# A nanobody against a cohesin domain-containing protein

The binder covers a face of β-strands on its target, a cohesin domain-containing protein from the Bacteroidota/Chlorobiota group. Valines and isoleucines form a hydrophobic patch there, with basic residues to one side, acidic residues to another and the N-terminal tail nearby. All structures and binding outcomes here are computational predictions, with no assay behind them.

Target sequence: MSQRKTYRYKNLSVAVQDNEDVTFTVDFISDVNTSYTLVDIPGNNDPEIDDEGSALLGKGSDLRSEKTIVVCDVDNLADQEDRITINFLVNGEVIVPFDKPKSEEPRPIIVLKIKFPEP

Starting nanobody: DVQLVESGGGLVQAGGSLRVSCAASGRGFDYHTFGWFRQAPGKEREFVAAISGNDGSTYYADSVKGRFTISRDSAKNTVYLQMNSLKPEDTAVYYCAADYKISSSGYGRPSEYDYWGQGTQVTVSS

Co-folded model of the target and the binder:
């Protein structure tokens, strides 16, 4: 098979109010040396996150028309780590608690597909 | 968001060649798997070819292997399908599709792709 495994989470749904700011967060529990996250939101302003941190995606009302797609590229995990443990959060709530052995794929690509419906 | 626009379809005689193009907009071109699918009247959409985002690996349906070549140009955000030795059974609407990082076991499934173009007609006459 190809050299890097992709983990896909395709049916994620997070209800948000129309006027609610929606913030996406990548929180590495494992130590990471290099990672990159692209967030493809409806429209043309796609936030990026170097390593870990948060990005404002916009108001809930602006995010309903199409899926938001997150691509997290874990390029270099610290040598001492045996597991790749990452929390992906929306507005402080964990939506995916990613936790996989490094031996399965040391440089994973993680894809989240998220809908933001009305509550 | 990703939008896909196909072009280059037309009428060609059997044995001829044709290149169709798929212009992609949006960010993350290099993270996308792009696929070409085709649909003849009364038939289901069938896989033709795919090109992987990160490593550039290419995949082909058995019916087109050796005759069709998929390629990409990241500077132009464009994917190509070069079709040689065309046969009447290649007649179809050709669709470009895209999704992020589809695994090798999934690239042939239309349900794995969220983004689709509107298609371009290729007609091969005998």
């Amino acid at each position: 098979m190809s050299q890097r495994k992709t983990y896909r989470y395709k049916n994620l749904s997070v209800a948000v109010q129309d006027n609610e700011d929606v913030t996406f967060t990548v929180d590495f529990i494992s130590d990471v040396n290099t990672s990159y996250t692209l967030v493809d939101i409806p429209g043309n302003n796609d936030p990026e996150i170097d390593d870990e941190g948060s990005a404002l995606l916009g108001k809930g009302s602006d995010l309903r028309s199409e899926k938001t797609i997150v691509v997290c590229d874990v390029d270099n995990l610290a040598d001492q780590e045996d597991r790749i443990t990452i929390n992906f959060l929306v507005n402080g709530e964990v939506i995916v608690p990613f936790d996989k052995p490094k031996s399965e794929e040391p440089r994973p690509i993680i894809v989240l597909k998220i809908k933001f419906p009305e509550p | 968001d990703v939008q896909l626009v196909e072009s280059g379809g037309g009428l060609v005689q059997a044995g001829g060649s044709l290149r169709v193009s798929c212009a992609a907009s949006g960010r993350g071109f290099d993270y996308h798997t792009f696929g070409w699918f085709r649909q003849a009247p009364g038939k289901e959409r069938e896989f033709v070819a795919a090109i992987s985002g990160n490593d550039g690996s290419t995949y082909y349906a058995d019916s087109v292997k050796g005759r069709f070549t998929i390629s990409r140009d990241s500077a132009k955000n464009t994917v190509y399908l070069q079709m040689n030795s065309l046969k009447p059974e290649d007649t179809a609407v050709y669709y470009c599709a895209a999704d992020y990082k589809i695994s090798s076991s999934g690239y042939g499934r239309p349900s794995e792709y969220d983004y689709w173009g509107q298609g371009t007609q290729v007609t091969v006459s005998s």

Numbering runs sequentially along each chain and follows no antibody scheme. Each variant carries replacements in the nanobody and is compared with the current lead, initially the starting design.

## CDR3 and the strand face

The first variant combines Asp55Ser, Tyr100Arg and Tyr115His. Tyr100 rests on target Ile69, Val71 and Val111, hydrogen bonds to Asp40 and, through its backbone, to Arg8. Asp55 grazes the target's tail and Tyr115 its Ile69. Computed binding goes down, and no reliable pose emerges. Arginine may suit the hydrophobic patch poorly.

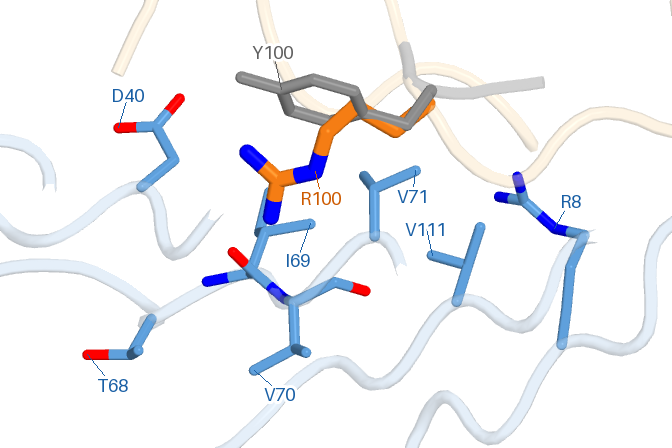
Tyr100Arg overlaid on the lead's pose near target Arg8, Asp40, Ile69, Val71 and Val111, with the old side chain gray, the new one orange and target residues blue. Throughout, dashed lines are the polar contacts of just the one model drawn; some don't hold up in repeat predictions, and the text doesn't count them.

Asp99Gln, Ser104Leu and Glu112Asp come next. Asp99 forms salt bridges with target Arg8 and Lys113, Glu112 forms one with Arg8, and Ser104 has no steady partner. Computed binding goes down, leaving the pose uncertain. Neutralizing one acid and shortening another plausibly weakens the pairing with these basic residues.

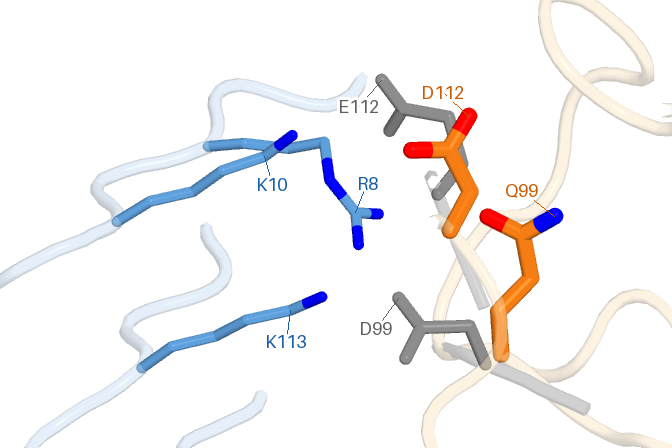
Asp99Gln and Glu112Asp beside target Arg8, Lys10 and Lys113.

Asp99His and Ser104Met revisit two of those positions, joined by Lys101Tyr, whose lysine lies against target Thr6, Ile109 and Val111. Computed binding stays about level, so the lead is unchanged. His99 contacts target Ile69 and hydrogen bonds to Lys113, Tyr101 covers Thr6, Val71 and Ile109, and Met104 brushes Gln3. These contacts may offset the lost salt bridges.

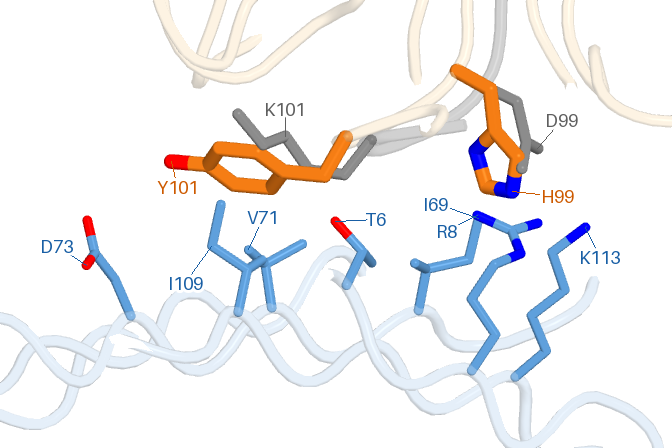
Lys101Tyr and Asp99His among target Thr6, Arg8, Ile69, Val71, Ile109 and Lys113.

## The charged rim and CDR1

Asn54Gln lengthens a residue that just reaches target Arg4, while Asp114Ser removes an acid paired with target Lys67 and Lys113. Computed binding goes down, with no dependable placement. The missing charge is the likelier cause, though it is not tested alone.

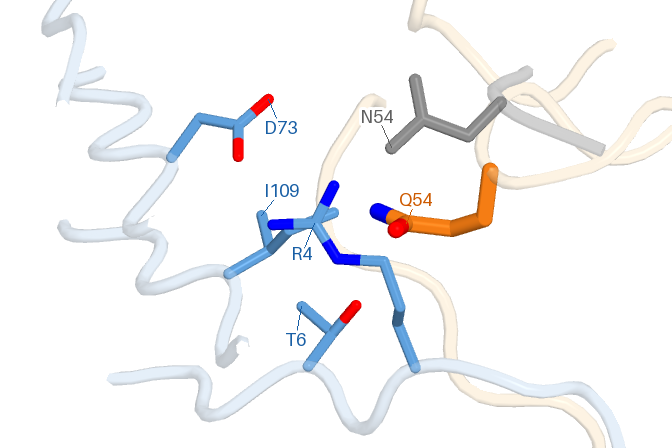
Asn54Gln overlaid on the lead's pose near target Arg4, Thr6, Asp73 and Ile109.

Tyr31Arg accompanies Asn54Leu and Asp99Arg. Tyr31 sits against target Tyr36, Val71 and Asp73 and hydrogen bonds to the last, while Asn54 skims Arg4 and Asp99 bridges Arg8 and Lys113. Here computed binding goes down and the pose is unresolved. Arg99 would face two like charges, and Arg31 gives up an aromatic ring.

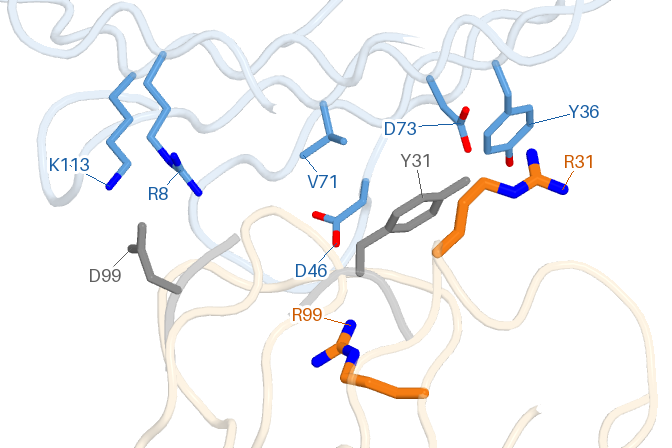
Tyr31Arg and Asp99Arg with target Arg8, Tyr36, Val71, Asp73 and Lys113.

Tyr100Leu and Lys101Tyr change the neighboring residues that span the hydrophobic patch from target Ile69 to Ile109. Computed binding hardly moves, and neither is kept. Leu100 retains Ile69, Val111 and the backbone bond to Arg8, but loses Asp40 and Val71. Tyr101 keeps the lysine's contacts and adds a backbone hydrogen bond to target Thr6, perhaps compensating.

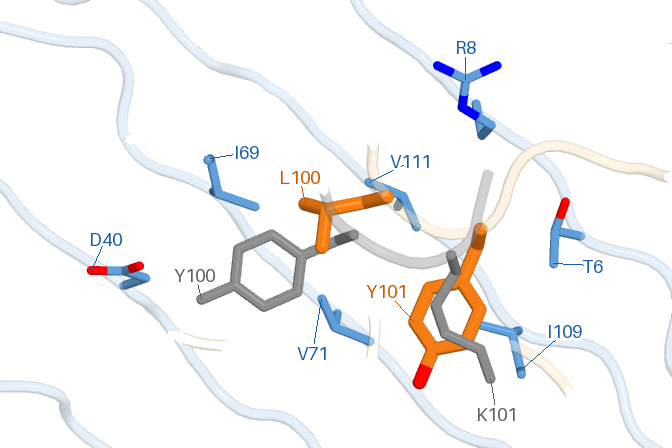
Tyr100Leu and Lys101Tyr over target Thr6, Arg8, Asp40, Ile69, Val71, Ile109 and Val111.

Tyr31Asn, Asn54Ser and Asp55Tyr alter the ring beside target Tyr36 and two light contacts with the target's tail. Computed binding goes down, and the nanobody finds no clear position. Asparagine probably cannot cover the surface that Tyr31 does.

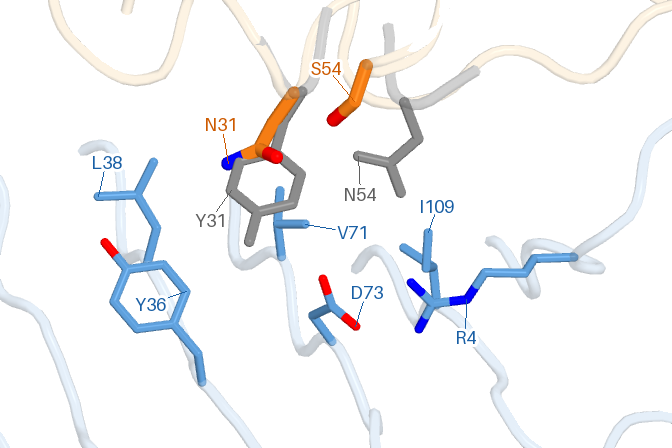
Tyr31Asn and Asn54Ser overlaid on the lead's pose near target Arg4, Tyr36, Val71, Asp73 and Ile109.

Tyr31Phe removes the hydroxyl from the residue bonded to target Asp73, and Asp99Ser removes the acid between target Arg8 and Lys113. With the pair, computed binding goes down and the pose is doubtful. The ring survives, which suggests that polar contacts matter at one or both sites.

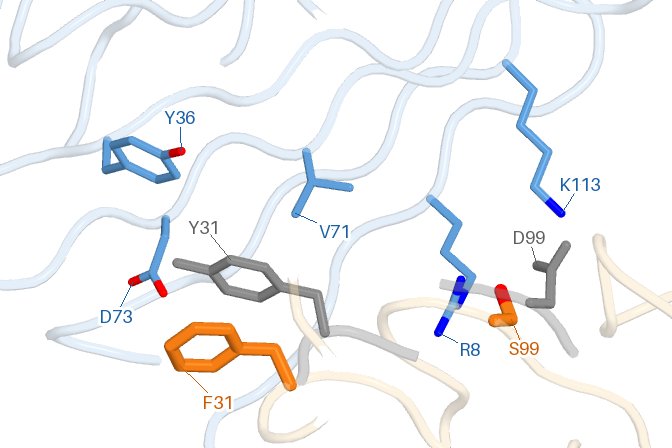
Tyr31Phe and Asp99Ser with target Arg8, Tyr36, Val71, Asp73 and Lys113.

## The hydrophobic patch and its neighbors

Lys101Met changes the side chain on target Thr6, Ile109 and Val111, and Gly106Pro changes a CDR3 residue with no steady contact. Computed binding goes up, and this variant becomes the current lead. Met101 keeps all three contacts and adds a backbone hydrogen bond to target Arg8. Elsewhere, binder Glu112 trades target Arg8 for Lys10, and binder Asn54 reaches Gln3. Methionine offers lysine's reach without a charge on a nonpolar surface, while Pro106, still out of contact, may stiffen the loop. Either could account for the gain.

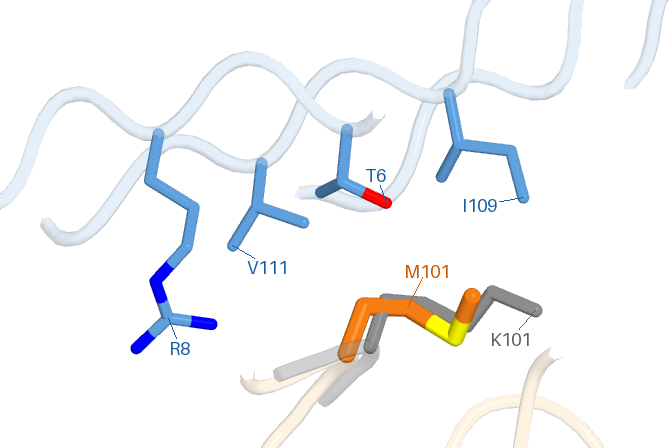
Lys101Met against target Thr6, Arg8, Ile109 and Val111.

Asn54Arg, Asp55Arg and Met101Tyr follow. In the current lead, Asn54 touches target Gln3 and Arg4 and bonds to the latter's backbone, Asp55 touches Gln3, and Met101 lies on the patch. Computed binding goes down sharply, without a credible pose. Since Tyr101 was tolerated earlier, suspicion falls on the two arginines near target Arg4.

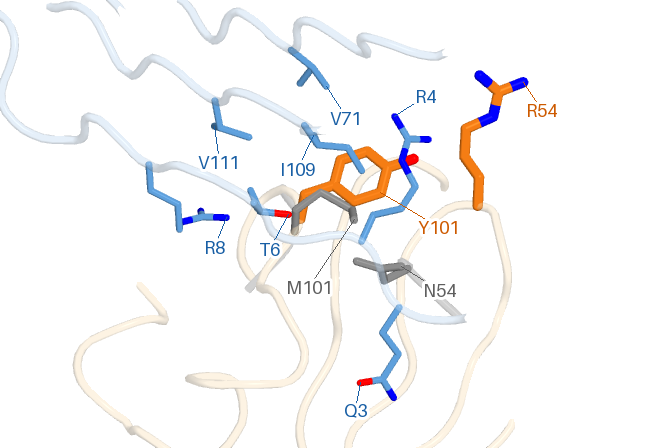
Met101Tyr and Asn54Arg near target Gln3, Arg4, Thr6, Ile109 and Val111.

Tyr31Lys, Tyr100Val and Tyr115Leu replace three rings: Tyr31 by target Tyr36 and Asp73, Tyr100 on Asp40, Ile69 and Val71, and Tyr115 at the fringe of Asp40 and Ile69. Computed binding goes down a long way, and the placement is unreliable. Losing both central tyrosines probably removes too much packing and hydrogen bonding.

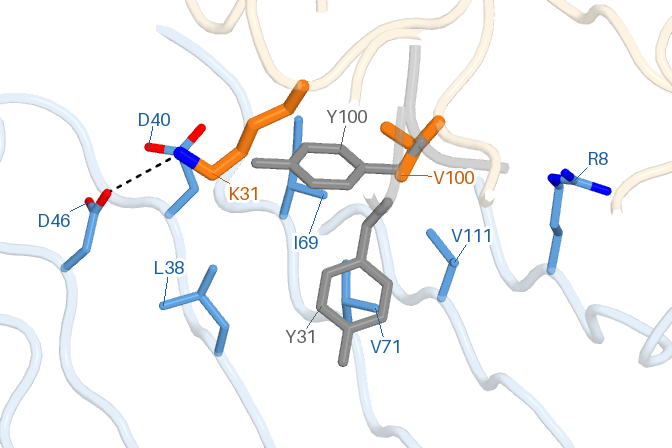
Tyr100Val and Tyr31Lys near target Arg8, Leu38, Asp40, Ile69, Val71 and Val111.

Asp55Gln changes a contact with target Gln3, and Tyr100Lys changes the ring over target Ile69 and Val71. The result is that computed binding goes down steeply, with no settled pose. Like arginine before it, lysine would bring positive charge to a nonpolar site near target Arg8 and Lys113.

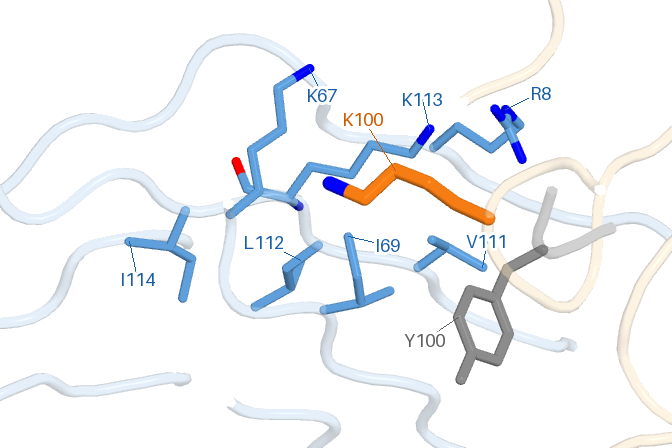
Tyr100Lys overlaid on the lead's pose near target Arg8, Lys67, Ile69, Val111 and Lys113.

Tyr100Gln replaces that same ring, while Glu112Arg and Asp114Thr remove acids now paired with target Lys10 and Lys113, respectively. Computed binding goes down by a wide margin, and the pose is undetermined. Hydrophobic packing and charge pairing probably suffer together.

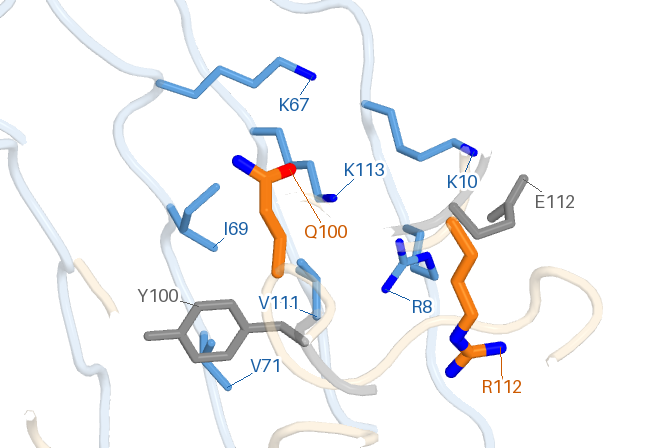
Tyr100Gln and Glu112Arg overlaid on the lead's pose near target Arg8, Lys10, Ile69, Val71 and Lys113.

Tyr31Thr, Tyr100Phe and Tyr115Lys alter the tyrosines bonded to target Asp73 and Asp40, plus the peripheral one near Ile69. Computed binding goes down heavily, with no trustworthy pose. Leucine at 100 was tolerated without the Asp40 bond, so the loss of Tyr31 may matter more than that hydroxyl.

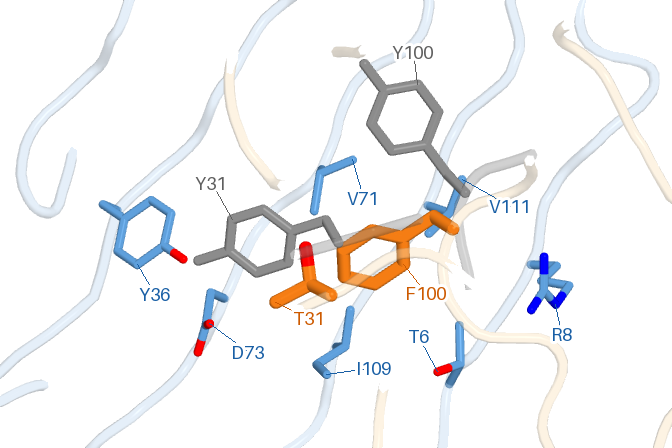
Tyr100Phe and Tyr31Thr with target Arg8, Tyr36, Val71, Asp73 and Val111.

## CDR2 and the target's N-terminal tail

His32Leu and Ser104Tyr change residues without steady target contacts, and Asn54Leu changes the one against target Gln3 and Arg4. Computed binding goes up, and all three pass into the current lead. Leu54 leaves the tail for target Ile109, plausibly extending the hydrophobic contact, although binder Met101 loses Val111. Leu32 and Tyr104 make no steady contact but could contribute indirectly. The earlier decline with Leu54 may therefore reflect the two arginines that accompanied it.

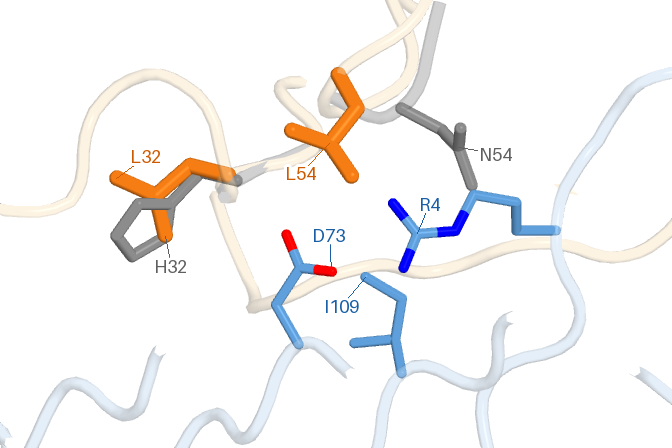
Asn54Leu and His32Leu near target Arg4, Asp73 and Ile109, with the earlier binder overlaid on the new pose.

Ser57His, Tyr104Ile and Gly108Pro involve one residue that grazes target Gln3 and two with no steady partner. Computed binding goes up, making this the current lead. His57 hydrogen bonds to Gln3, probably helped by its longer reach, and binder Arg27 regains contact with target Leu38. Ile104 and Pro108 stay out of steady contact, so any contribution from them, such as shaping CDR3, is not explained by the interface.

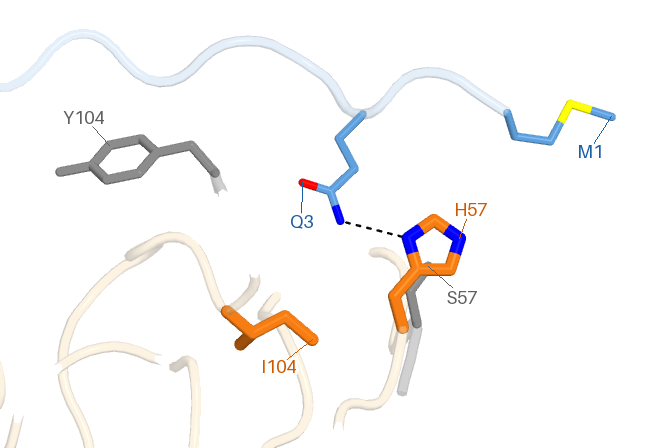
Ser57His and Tyr104Ile with target Met1 and Gln3.

## The complete interface

That last variant is the best overall, with computed binding far above the start and a confidently predicted interface. It carries His32Leu, Asn54Leu, Ser57His, Lys101Met, Ser104Ile, Gly106Pro and Gly108Pro.

Final nanobody: DVQLVESGGGLVQAGGSLRVSCAASGRGFDYLTFGWFRQAPGKEREFVAAISGLDGHTYYADSVKGRFTISRDSAKNTVYLQMNSLKPEDTAVYYCAADYMISISPYPRPSEYDYWGQGTQVTVSS

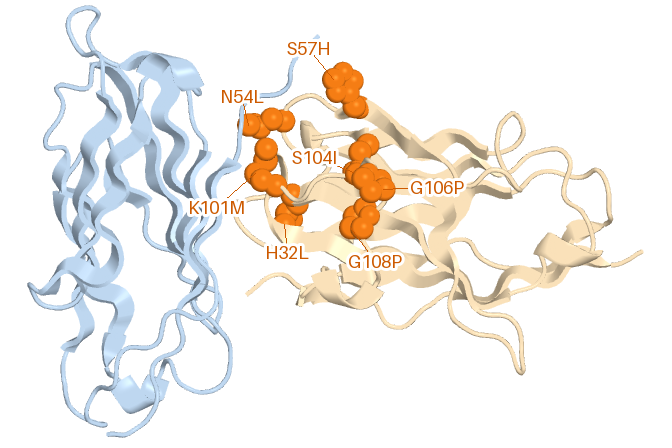
The final complex, with the target pale blue, the binder pale orange and side chains that differ from the start as orange spheres.

## What the target wants

The predictions favor aromatic and nonpolar side chains across the strands, with polar partners around them. Binder Tyr31 covers target Tyr36 and Val71 and bonds to Asp73, and every variant that replaces it loses computed binding. Binder Tyr100 covers target Ile69, Val71 and Val111 and bonds to Asp40, with leucine the only substitute seen in a variant that holds level. Methionine at 101 and leucine at 54 suit the surface around target Ile109.

At the rim, the predictions favor binder Asp99 facing target Arg8 and Lys113, although histidine is tolerated in one combination, and Asp114 facing Lys113. Binder Arg27, never varied, pairs with target Glu48, while binder Asp55 and His57 hydrogen bond to target Gln3. Prolines at binder positions 106 and 108 accompany predicted gains without steadily touching the target.

The modelled results argue against positive charge at binder positions 54, 55, 99 and 100, against giving up Tyr31, and against neutralizing Asp114. Because every variant combines replacements, these preferences are inferred from patterns and none is isolated.